A surface that mixes charged and oily side chains sets a binder a chemical problem: it must cover the nonpolar patches without burying polar groups that then have no partner. The surface here, a set of helices and adjoining loops, belongs to a GGDEF domain-containing protein from Pseudoalteromonas, and the binder is a nanobody. All structures and outcomes below are computed predictions, untested by experiment.

Target sequence: MLIIDIDHFKSINDEFGHDVGDIILKLLANKYNDIFVDNAQFARLGGEEFGGYLPTSKMLQVSDFCQHLIDLAHSINVKNVRHLTVSIGVAKQTPNEPLDKVMKRAEQALYVAKQTGRDRFEIAPN

Starting nanobody: QVQLQESGGGLVQPGGSLRLSCSASGSIANFILMGWYRQALGKQRELVANITKKGRMDYIDSVKGRFTISRDNAKNMVYLQMNSLKPEDTAVYFCNALPSRSSEDGGYYTYWGQGTQVTVSS

The predicted pose of the binder on its target:
């Protein structure tokens, strides 16, 4: 389970307007929809947050995929908004773990990614 | 296992052009994402351009309008046409690929080439 959050999105809206923020959301979603393919799932959770699911237990593959998501955000260029970044929280669902609990672990990992510099991913401990 | 090999690097004067090629050891038709990264001396590796399976191309701002990524699925090749080269483009350029998910490997593992040097100097 991945939770993806646009860094400093409120500041972008405050400085450039909500129409620019909406364009950024659309562009980012379009880039990510093209790589969440096959049985992978991607959805907007609300505001500046997106959720993703990768049907794999191999964490090295998850790390590689997260780095691609981060790098794709760097390619967004709208007006004077340059070098857009995202932060990502990742949690591996354990057997019989409820979705709400894995989501909370991913949210805590997202918080750590933001507190440790943003523009990066963090994987929750099992 | 995918193997990637870059070629086409070299020394060029400012304003010149180079075309980088990336040869894959197998079919690239179902690869989710292929792209070019670069690493200048003393700097972190950075994205330059990506091309998706559907053909959407992504570029960082510093190369938009000067660089063009393309893929030839029949030849299992990805190209980077670099025009109007600047000294700031000097770096080792790496090809990478994110294959489709497969039953063996899951398809999310990134493969890298060994890199090719591009030097833009008078």
């Amino acid at each position: 389970m991945l939770i993806i959050d646009i860094d400093h999105f409120k500041s972008i809206n405050d400085e450039f307007g909500h129409d620019v923020g909406d364009i950024i959301l659309k562009l980012l979603a379009n880039k990510y929809n093209d790589i969440f393919v096959d049985n992978a799932q991607f959805a907007r959770l609300g505001g500046e947050e997106f959720g993703g699911y990768l049907p794999t237990s191999k964490m090295l593959q998850v790390s590689d995929f997260c780095q691609h998501l981060i790098d794709l955000a760097h390619s967004i260029n709208v007006k004077n908004v340059r070098h857009l970044t995202v932060s990502i929280g990742v949690a591996k669902q354990t057997p019989n773990e409820p979705l709400d609990k894995v989501m909370k672990r991913a949210e805590q990992a997202l918080y750590v990614a933001k507190q440790t510099g943003r523009d990066r991913f963090e994987i929750a401990p099992n | 296992q995918v193997q990637l090999q870059e070629s086409g690097g070299g020394l060029v004067q400012p304003g010149g052009s180079l075309r980088l090629s990336c040869s894959a050891s197998g079919s690239i038709a179902n690869f989710i994402l292929m792209g070019w990264y670069r690493q200048a001396l003393g700097k972190q590796r950075e994205l330059v351009a990506n091309i998706t399976k559907k053909g959407r191309m992504d570029y960082i701002d510093s190369v938009k309008g000067r660089f063009t990524i393309s893929r030839d699925n029949a030849k299992n090749m990805v190209y980077l046409q670099m025009n109007s080269l600047k000294p700031e483009d000097t770096a080792v350029y790496f090809c990478n690929a994110l294959p489709s998910r497969s039953s063996e490997d899951g398809g999310y593992y990134t493969y890298w080439g060994q890199g090719t040097q591009v030097t833009v100097s008078s």

Numbering runs sequentially along each chain and follows no antibody scheme. Residues belong to the nanobody unless labelled as the target's. In the starting model, CDR1 lies against target I35, V37 and H68, CDR2 faces target K31 and D34, and CDR3 stretches over the region from target L54 to H68. Framework residues Y37 and L47 rest on target D71. Each round applies several substitutions to the parent sequence, meaning the best design so far.

Round 1 changes L to F at position 33 in CDR1 and L to Y at position 98 in CDR3. The variant is predicted to associate far less readily than the parent sequence, which stays. Both leucines lie against target H68, and L98 also meets target F65. The variant cannot be placed reliably on the target, so its contacts are unknown; two rings may be too bulky for this shared spot.

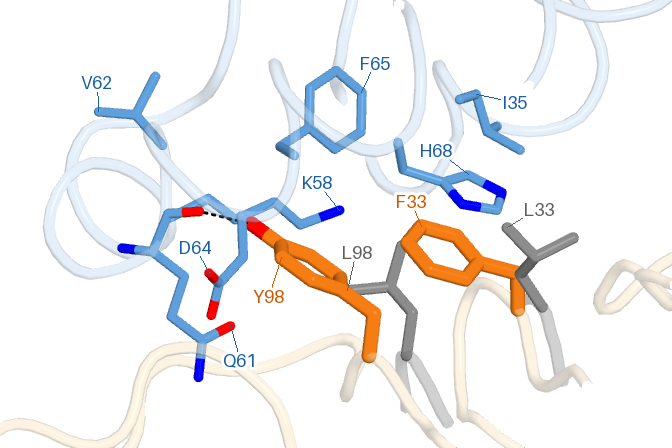
L to Y at position 98 and L to F at position 33 near target I35, F65 and H68, with old side chains gray, new ones orange and target residues blue. Only one of the repeated predictions is pictured each time, with dashes for its possible hydrogen bonds; only those that persist from model to model count as bonds in the text.

Round 2 changes N to H at position 50 in CDR2 and T to Y at position 110 in CDR3. The way I see it, the pair is a predicted loss for binding, and it is dropped. N50 only grazes target L72, whereas H50 packs there and hydrogen-bonds to target H68. Y110 keeps threonine's bond to H68 and reaches target F65, but gives up a backbone bond to target D64. Meanwhile Y37 loses target D71 and L98 leaves target H68, suggesting that the larger residues displace useful neighbours.

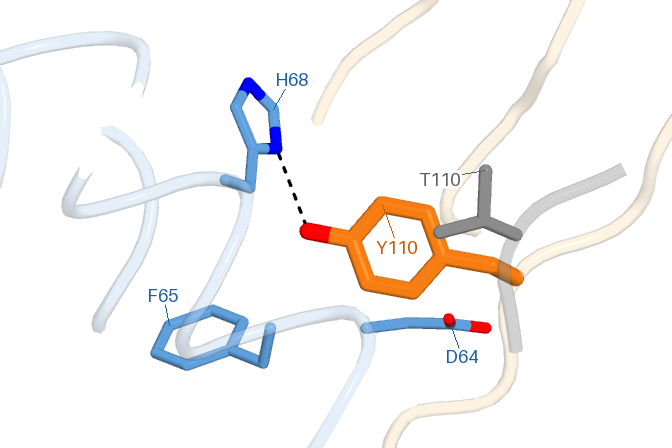
T to Y at position 110, with target D64, F65 and H68.

Round 3 changes L to Q at position 33 and Y to W at position 108 in CDR3. Seemingly, predicted affinity is far lower than that of the parent sequence, which is kept. No dependable complex emerges. Glutamine puts a polar amide where leucine covered target H68, and tryptophan may not fit where Y108 nestles among target L54, T56, Q61 and F65. Either could be responsible.

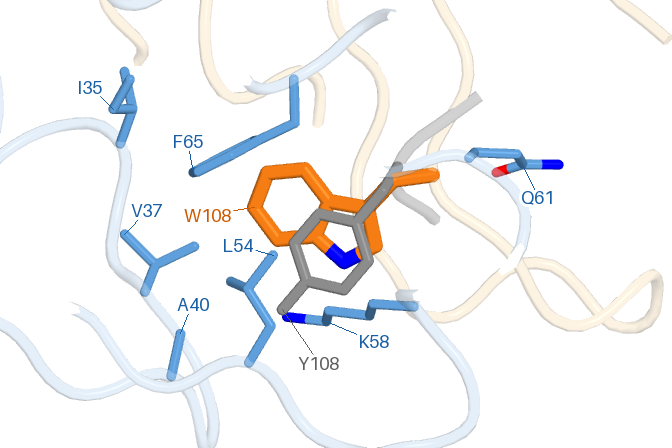
Y to W at position 108, with target residues including L54, Q61 and F65.

Round 4 changes I to D at position 32 in CDR1 and T to G at position 52 in CDR2. This variant is expected to associate much less readily, and is discarded. Its position on the target is uncertain. In the parent sequence I32 touches target I35 and V37, an oily patch where a carboxylate would probably be costly to bury. Glycine also removes the side chain that rested on target D34.

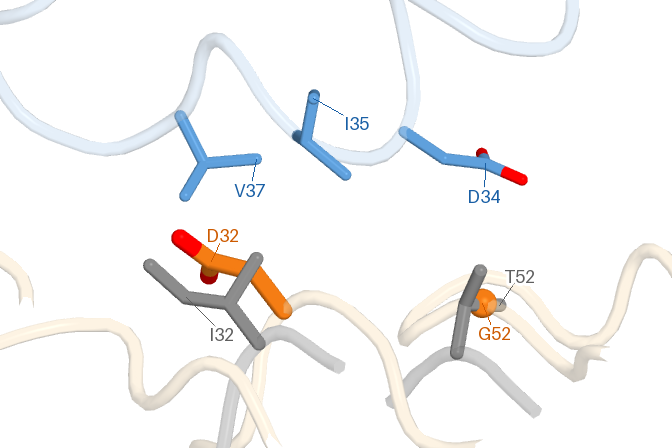
I to D at position 32 and T to G at position 52, with target D34, I35 and V37.

Round 5 changes R to Q at position 56 in CDR2 and D to N at position 105 in CDR3. I read this as a large predicted loss, so the parent sequence stands. R56 forms a salt bridge with target D34 and hydrogen-bonds to the backbone of target N30 and K31, while D105 bonds to target Q61 through its own backbone. The variant has no trustworthy placement, but the lost bridge is a plausible cause, since neutral glutamine cannot make it.

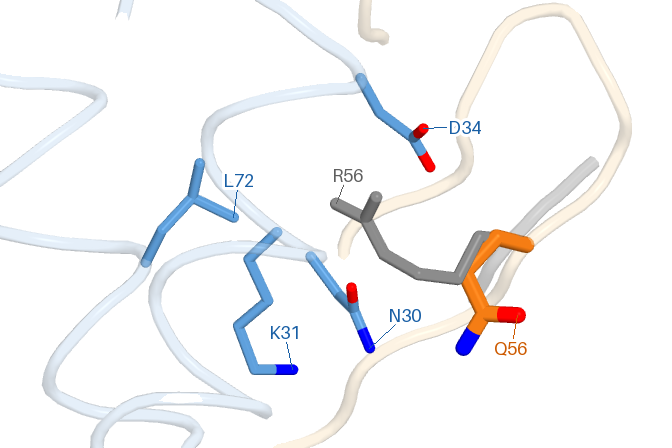
R to Q at position 56, laid onto the earlier design's pose, with target N30, K31 and D34.

Round 6 changes T to Y at position 52 and Y to W at position 109 in CDR3. Computed affinity appears far lower, and neither substitution is kept. T52 sits against target D34 and Y109 against target L60. Both replacements are larger, so crowding is possible, though there is no convincing complex in which to check.

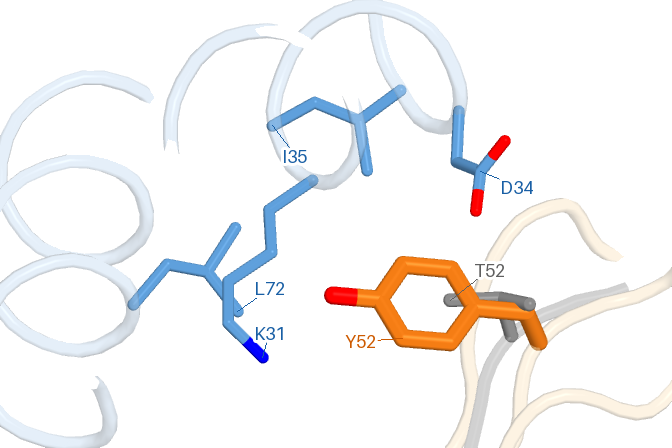
T to Y at position 52, with target K31, D34, I35 and L72.

Round 7 changes R to Y at position 56, Y to Q at position 59 in CDR2, and L to N at position 98. The variant is predicted to associate far less readily and is set aside. Its placement is unresolved. Y59 only brushes target S75, so suspicion falls more on losing arginine's charge beside target D34 and leucine's nonpolar cover over target F65 and H68.

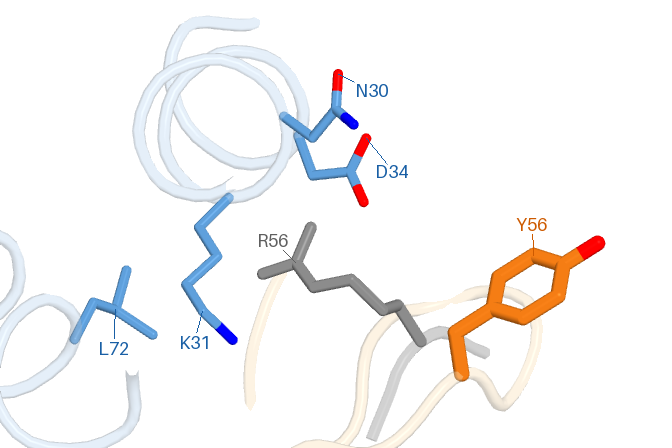
R to Y at position 56, laid onto the earlier design's pose, with target N30, K31 and D34.

Round 8 changes N to V at position 50 and R to V at position 101 in CDR3. To my eye this is a loss for predicted binding, and the parent sequence remains. V50 packs against target L72, but V101 gives up arginine's hydrogen bond to the backbone of target P55 and merely skims target V37 and D38. R56 also loses contact with target K31. The added packing apparently does not repay these losses.

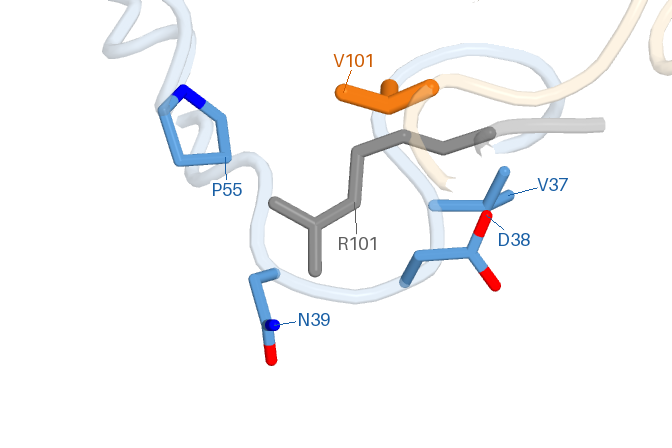
R to V at position 101, with target V37, D38, N39 and P55.

Round 9 changes K to R at position 53 in CDR2 and R to L at position 101. Seemingly, predicted affinity is higher, and this variant becomes the parent sequence. K53 had no lasting partner, whereas R53 forms a salt bridge with target D38. L101 trades the bond to target P55 for packing on target F65, which the shorter valine did not reach, and Y109 gains contact with target Q61. Both new side chains suit their partners, so the credit cannot be divided.

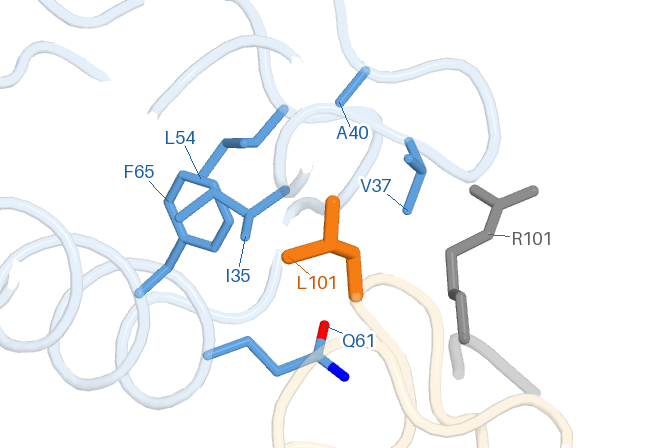
R to L at position 101, with the old binder laid onto the new pose, among target residues including V37, L54 and F65.

Round 10 changes P to V at position 99 in CDR3 and Y to F at position 109. The variant is modelled as associating more readily, and both substitutions carry forward. Position 99 has no persistent target contact before or after. F109 only grazes target Q61, where tyrosine packed against both it and target L60, and L101 leaves target F65. The contacts do not explain this gain; a change in the loop's preferred shape is one possibility.

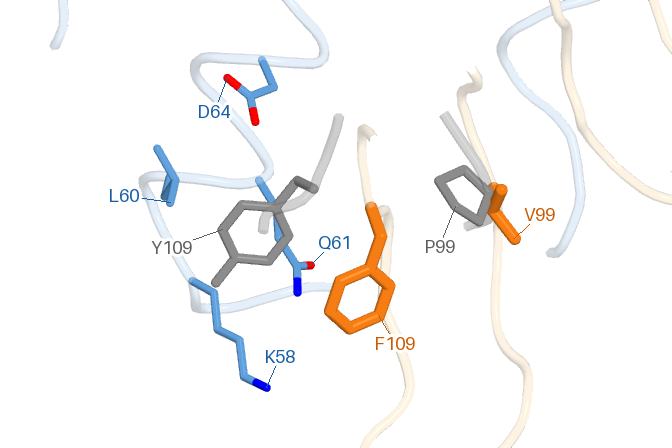
Y to F at position 109 and P to V at position 99, with target K58, L60, Q61 and D64.

Round 11 changes G to N at position 106 in CDR3 and Y to G at position 108. As I see it, this is a predicted loss, and the parent sequence is retained. By now Y108 packs against target A40, L54, P55 and F65 and hydrogen-bonds to the backbone of target V37 and A40. Glycine keeps only a glancing contact with target Q61, N106 finds no regular partner, and the nanobody shifts. Tyrosine probably serves as an anchor, pairing a broad ring with a polar tip.

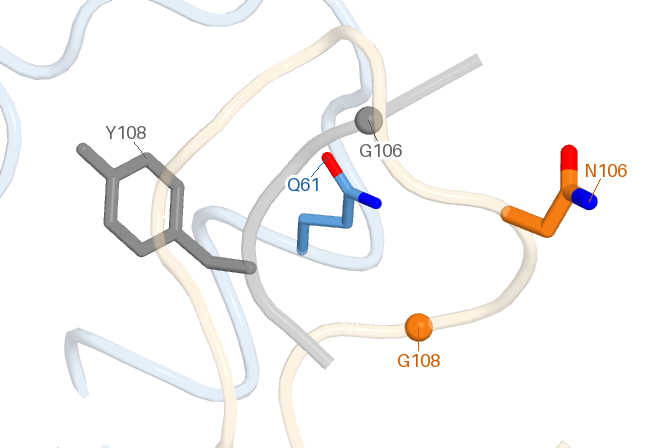
Y to G at position 108 and G to N at position 106, with the old binder laid onto the new pose, beside target Q61.

Round 12 changes D to L at position 58 in CDR2 and T to A at position 110. Expected affinity seems far lower, so the pair is dropped. No reliable complex is found. D58 makes a salt bridge with target K31 and touches target L72, while T110 hydrogen-bonds to target H68. Neither new side chain can form such polar bonds, which may leave those target groups without partners.

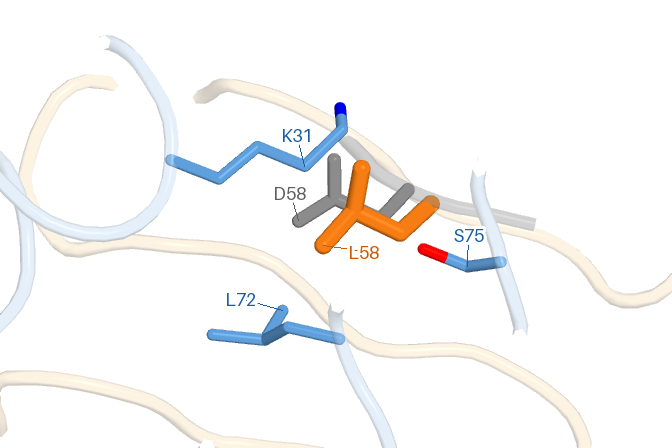
D to L at position 58, with target K31, L72 and S75.

Round 13 changes T to S at position 52, D to N at position 58, and S to G at position 103 in CDR3. The variant is predicted to associate more readily and becomes the parent sequence. S52 adds a hydrogen bond to target D34, where threonine only packed. N58 replaces the salt bridge to target K31 with a hydrogen bond and still touches target L72, so a negative charge appears unnecessary here. Position 103 stays clear of the target. Nearby, L33 reaches target L72, and R56 no longer holds its charge close to that of target K31. The gain belongs to the trio as a whole.

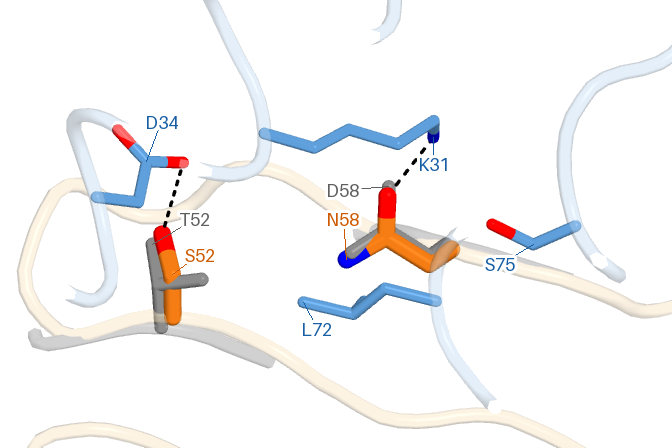
D to N at position 58 and T to S at position 52, with target K31, D34, L72 and S75.

Round 14 changes N to W at position 58 and L to M at position 98. The way I see it, this is a large loss in computed binding, and neither is adopted. W58 spreads over target K31, D34 and L72 but loses the hydrogen bond to K31. M98 keeps leucine's partners and adds target I35. However, R56 slips off target N30 and K31, and L33 off target L72. The extra bulk seems to cost a polar bond and disturb the surrounding fit.

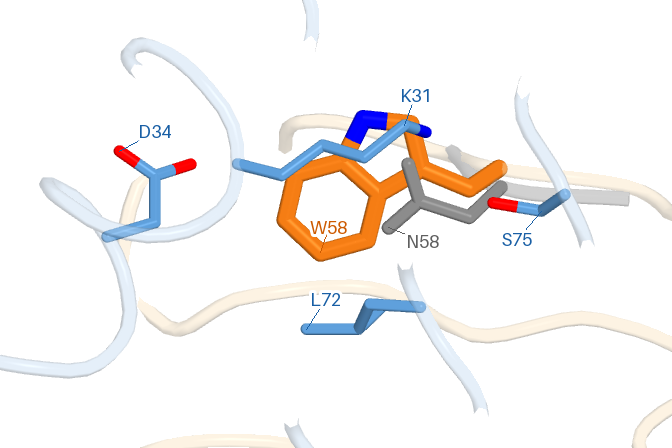
N to W at position 58, with target K31, D34, L72 and S75.

Round 15 changes S to D at position 52 and R to L at position 56. Seemingly, predicted affinity is much lower than that of the parent sequence, which stays. D52 puts a negative charge beside target D34 in place of a hydrogen bond, and L56 loses the salt bridge to that same residue, touching only target K31. R53 also parts from target D38. Attraction at this acidic spot has probably turned into repulsion.

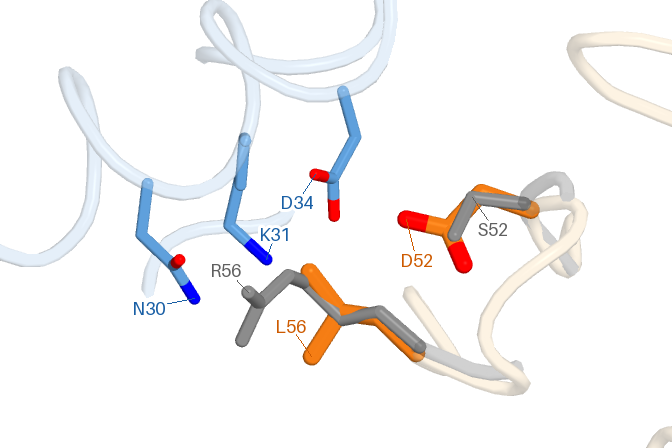
R to L at position 56 and S to D at position 52, with target N30, K31 and D34.

Round 16 changes I to L at position 32 and Y to D at position 59. The variant is expected to associate about as readily as the parent sequence, which is kept. L32 covers target I35 and V37 as isoleucine did. D59 loses a backbone bond to target N77 and the R53 bridge disappears, while K64 gains contact with target N77 and S100 bonds to target K58. These changes may roughly cancel.

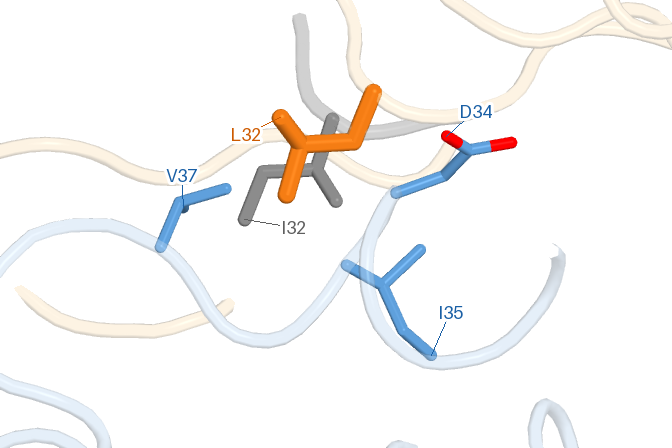
I to L at position 32, with target D34, I35 and V37.

Round 17 changes N to E at position 50 and F to A at position 109. I take this as a predicted loss, and it is not carried forward. E50 brings a charge near target H68 and L72 with hardly any contact, and A109 loses phenylalanine's light touch on target Q61. Y108 also loses its bonds to the backbone of target V37, D38 and A40, so the neighbouring ring may help to position it.

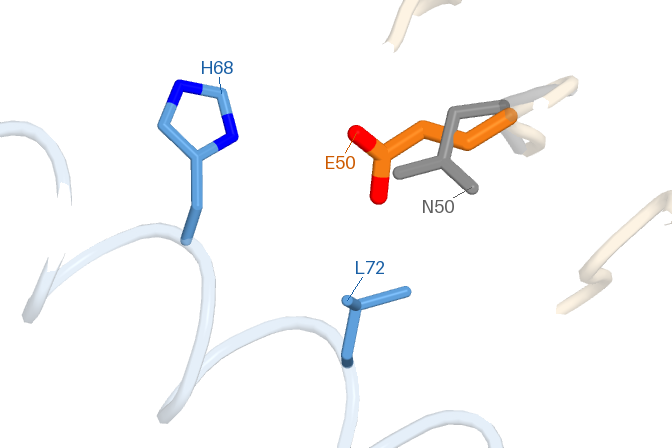
N to E at position 50, with target H68 and L72.

Round 18 changes S to D at position 52 and Y to G at position 108. Modelled affinity appears far lower, and the parent sequence stands. The variant has no credible placement. It presumably suffers both from like charges at target D34 and from losing the tyrosine anchor, consistent with the earlier rounds containing each substitution.

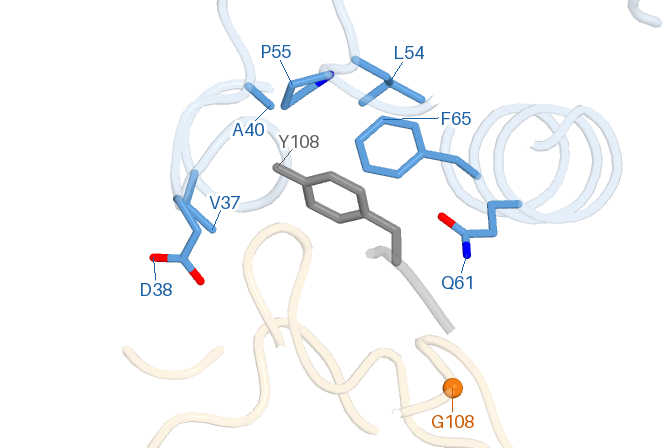
Y to G at position 108, laid onto the earlier design's pose, with target residues including V37, A40, L54 and F65.

The best design overall comes from round 13 and includes the substitutions of rounds 9 and 10. It carries S52, R53, N58, V99, L101, G103 and F109, has a confidently modelled interface, and is predicted to bind far better than the starting nanobody.

Final nanobody: QVQLQESGGGLVQPGGSLRLSCSASGSIANFILMGWYRQALGKQRELVANISRKGRMNYIDSVKGRFTISRDNAKNMVYLQMNSLKPEDTAVYFCNALVSLSGEDGGYFTYWGQGTQVTVSS

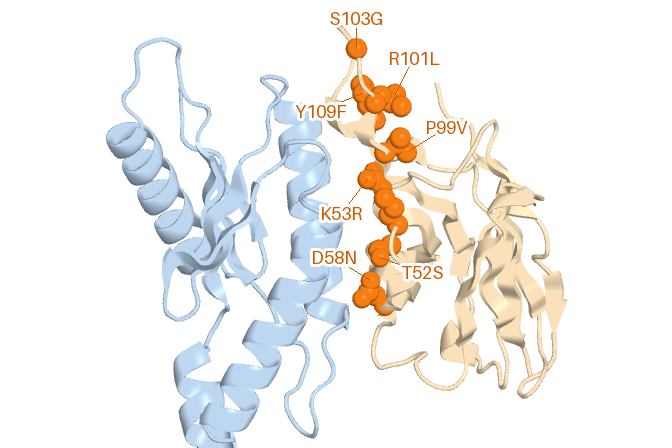
The whole final complex, with the target pale blue, the binder pale orange and side chains that differ from the start as orange spheres.

Since every substitution came with others, what this target wants has to be inferred from patterns. At its charged edge, the predictions favor compact hydrogen-bonding residues, serine at 52 for target D34 and asparagine at 58 for target K31, together with arginine at 56 to bridge to D34. Arginine at 53 can reach target D38, though that bridge seems less essential.

Across the nonpolar middle, they favor isoleucine or leucine at 32 for target I35 and V37, and leucines at 33 and 98 around target H68. Tyrosine at 108 suits the patch at target L54, P55 and F65 while bonding to nearby target backbone, with phenylalanine beside it at 109. Threonine at 110 pairs with target H68, and framework Y37 and L47 cover target D71.

The predictions argue against an acid facing target D34 or the oily patch beside it, against bulky rings at 33, 52, 58, 98 or 110, and against replacing N50, R56 or Y108. They favor side chains that match the local size and polarity over ones that simply touch more of the target.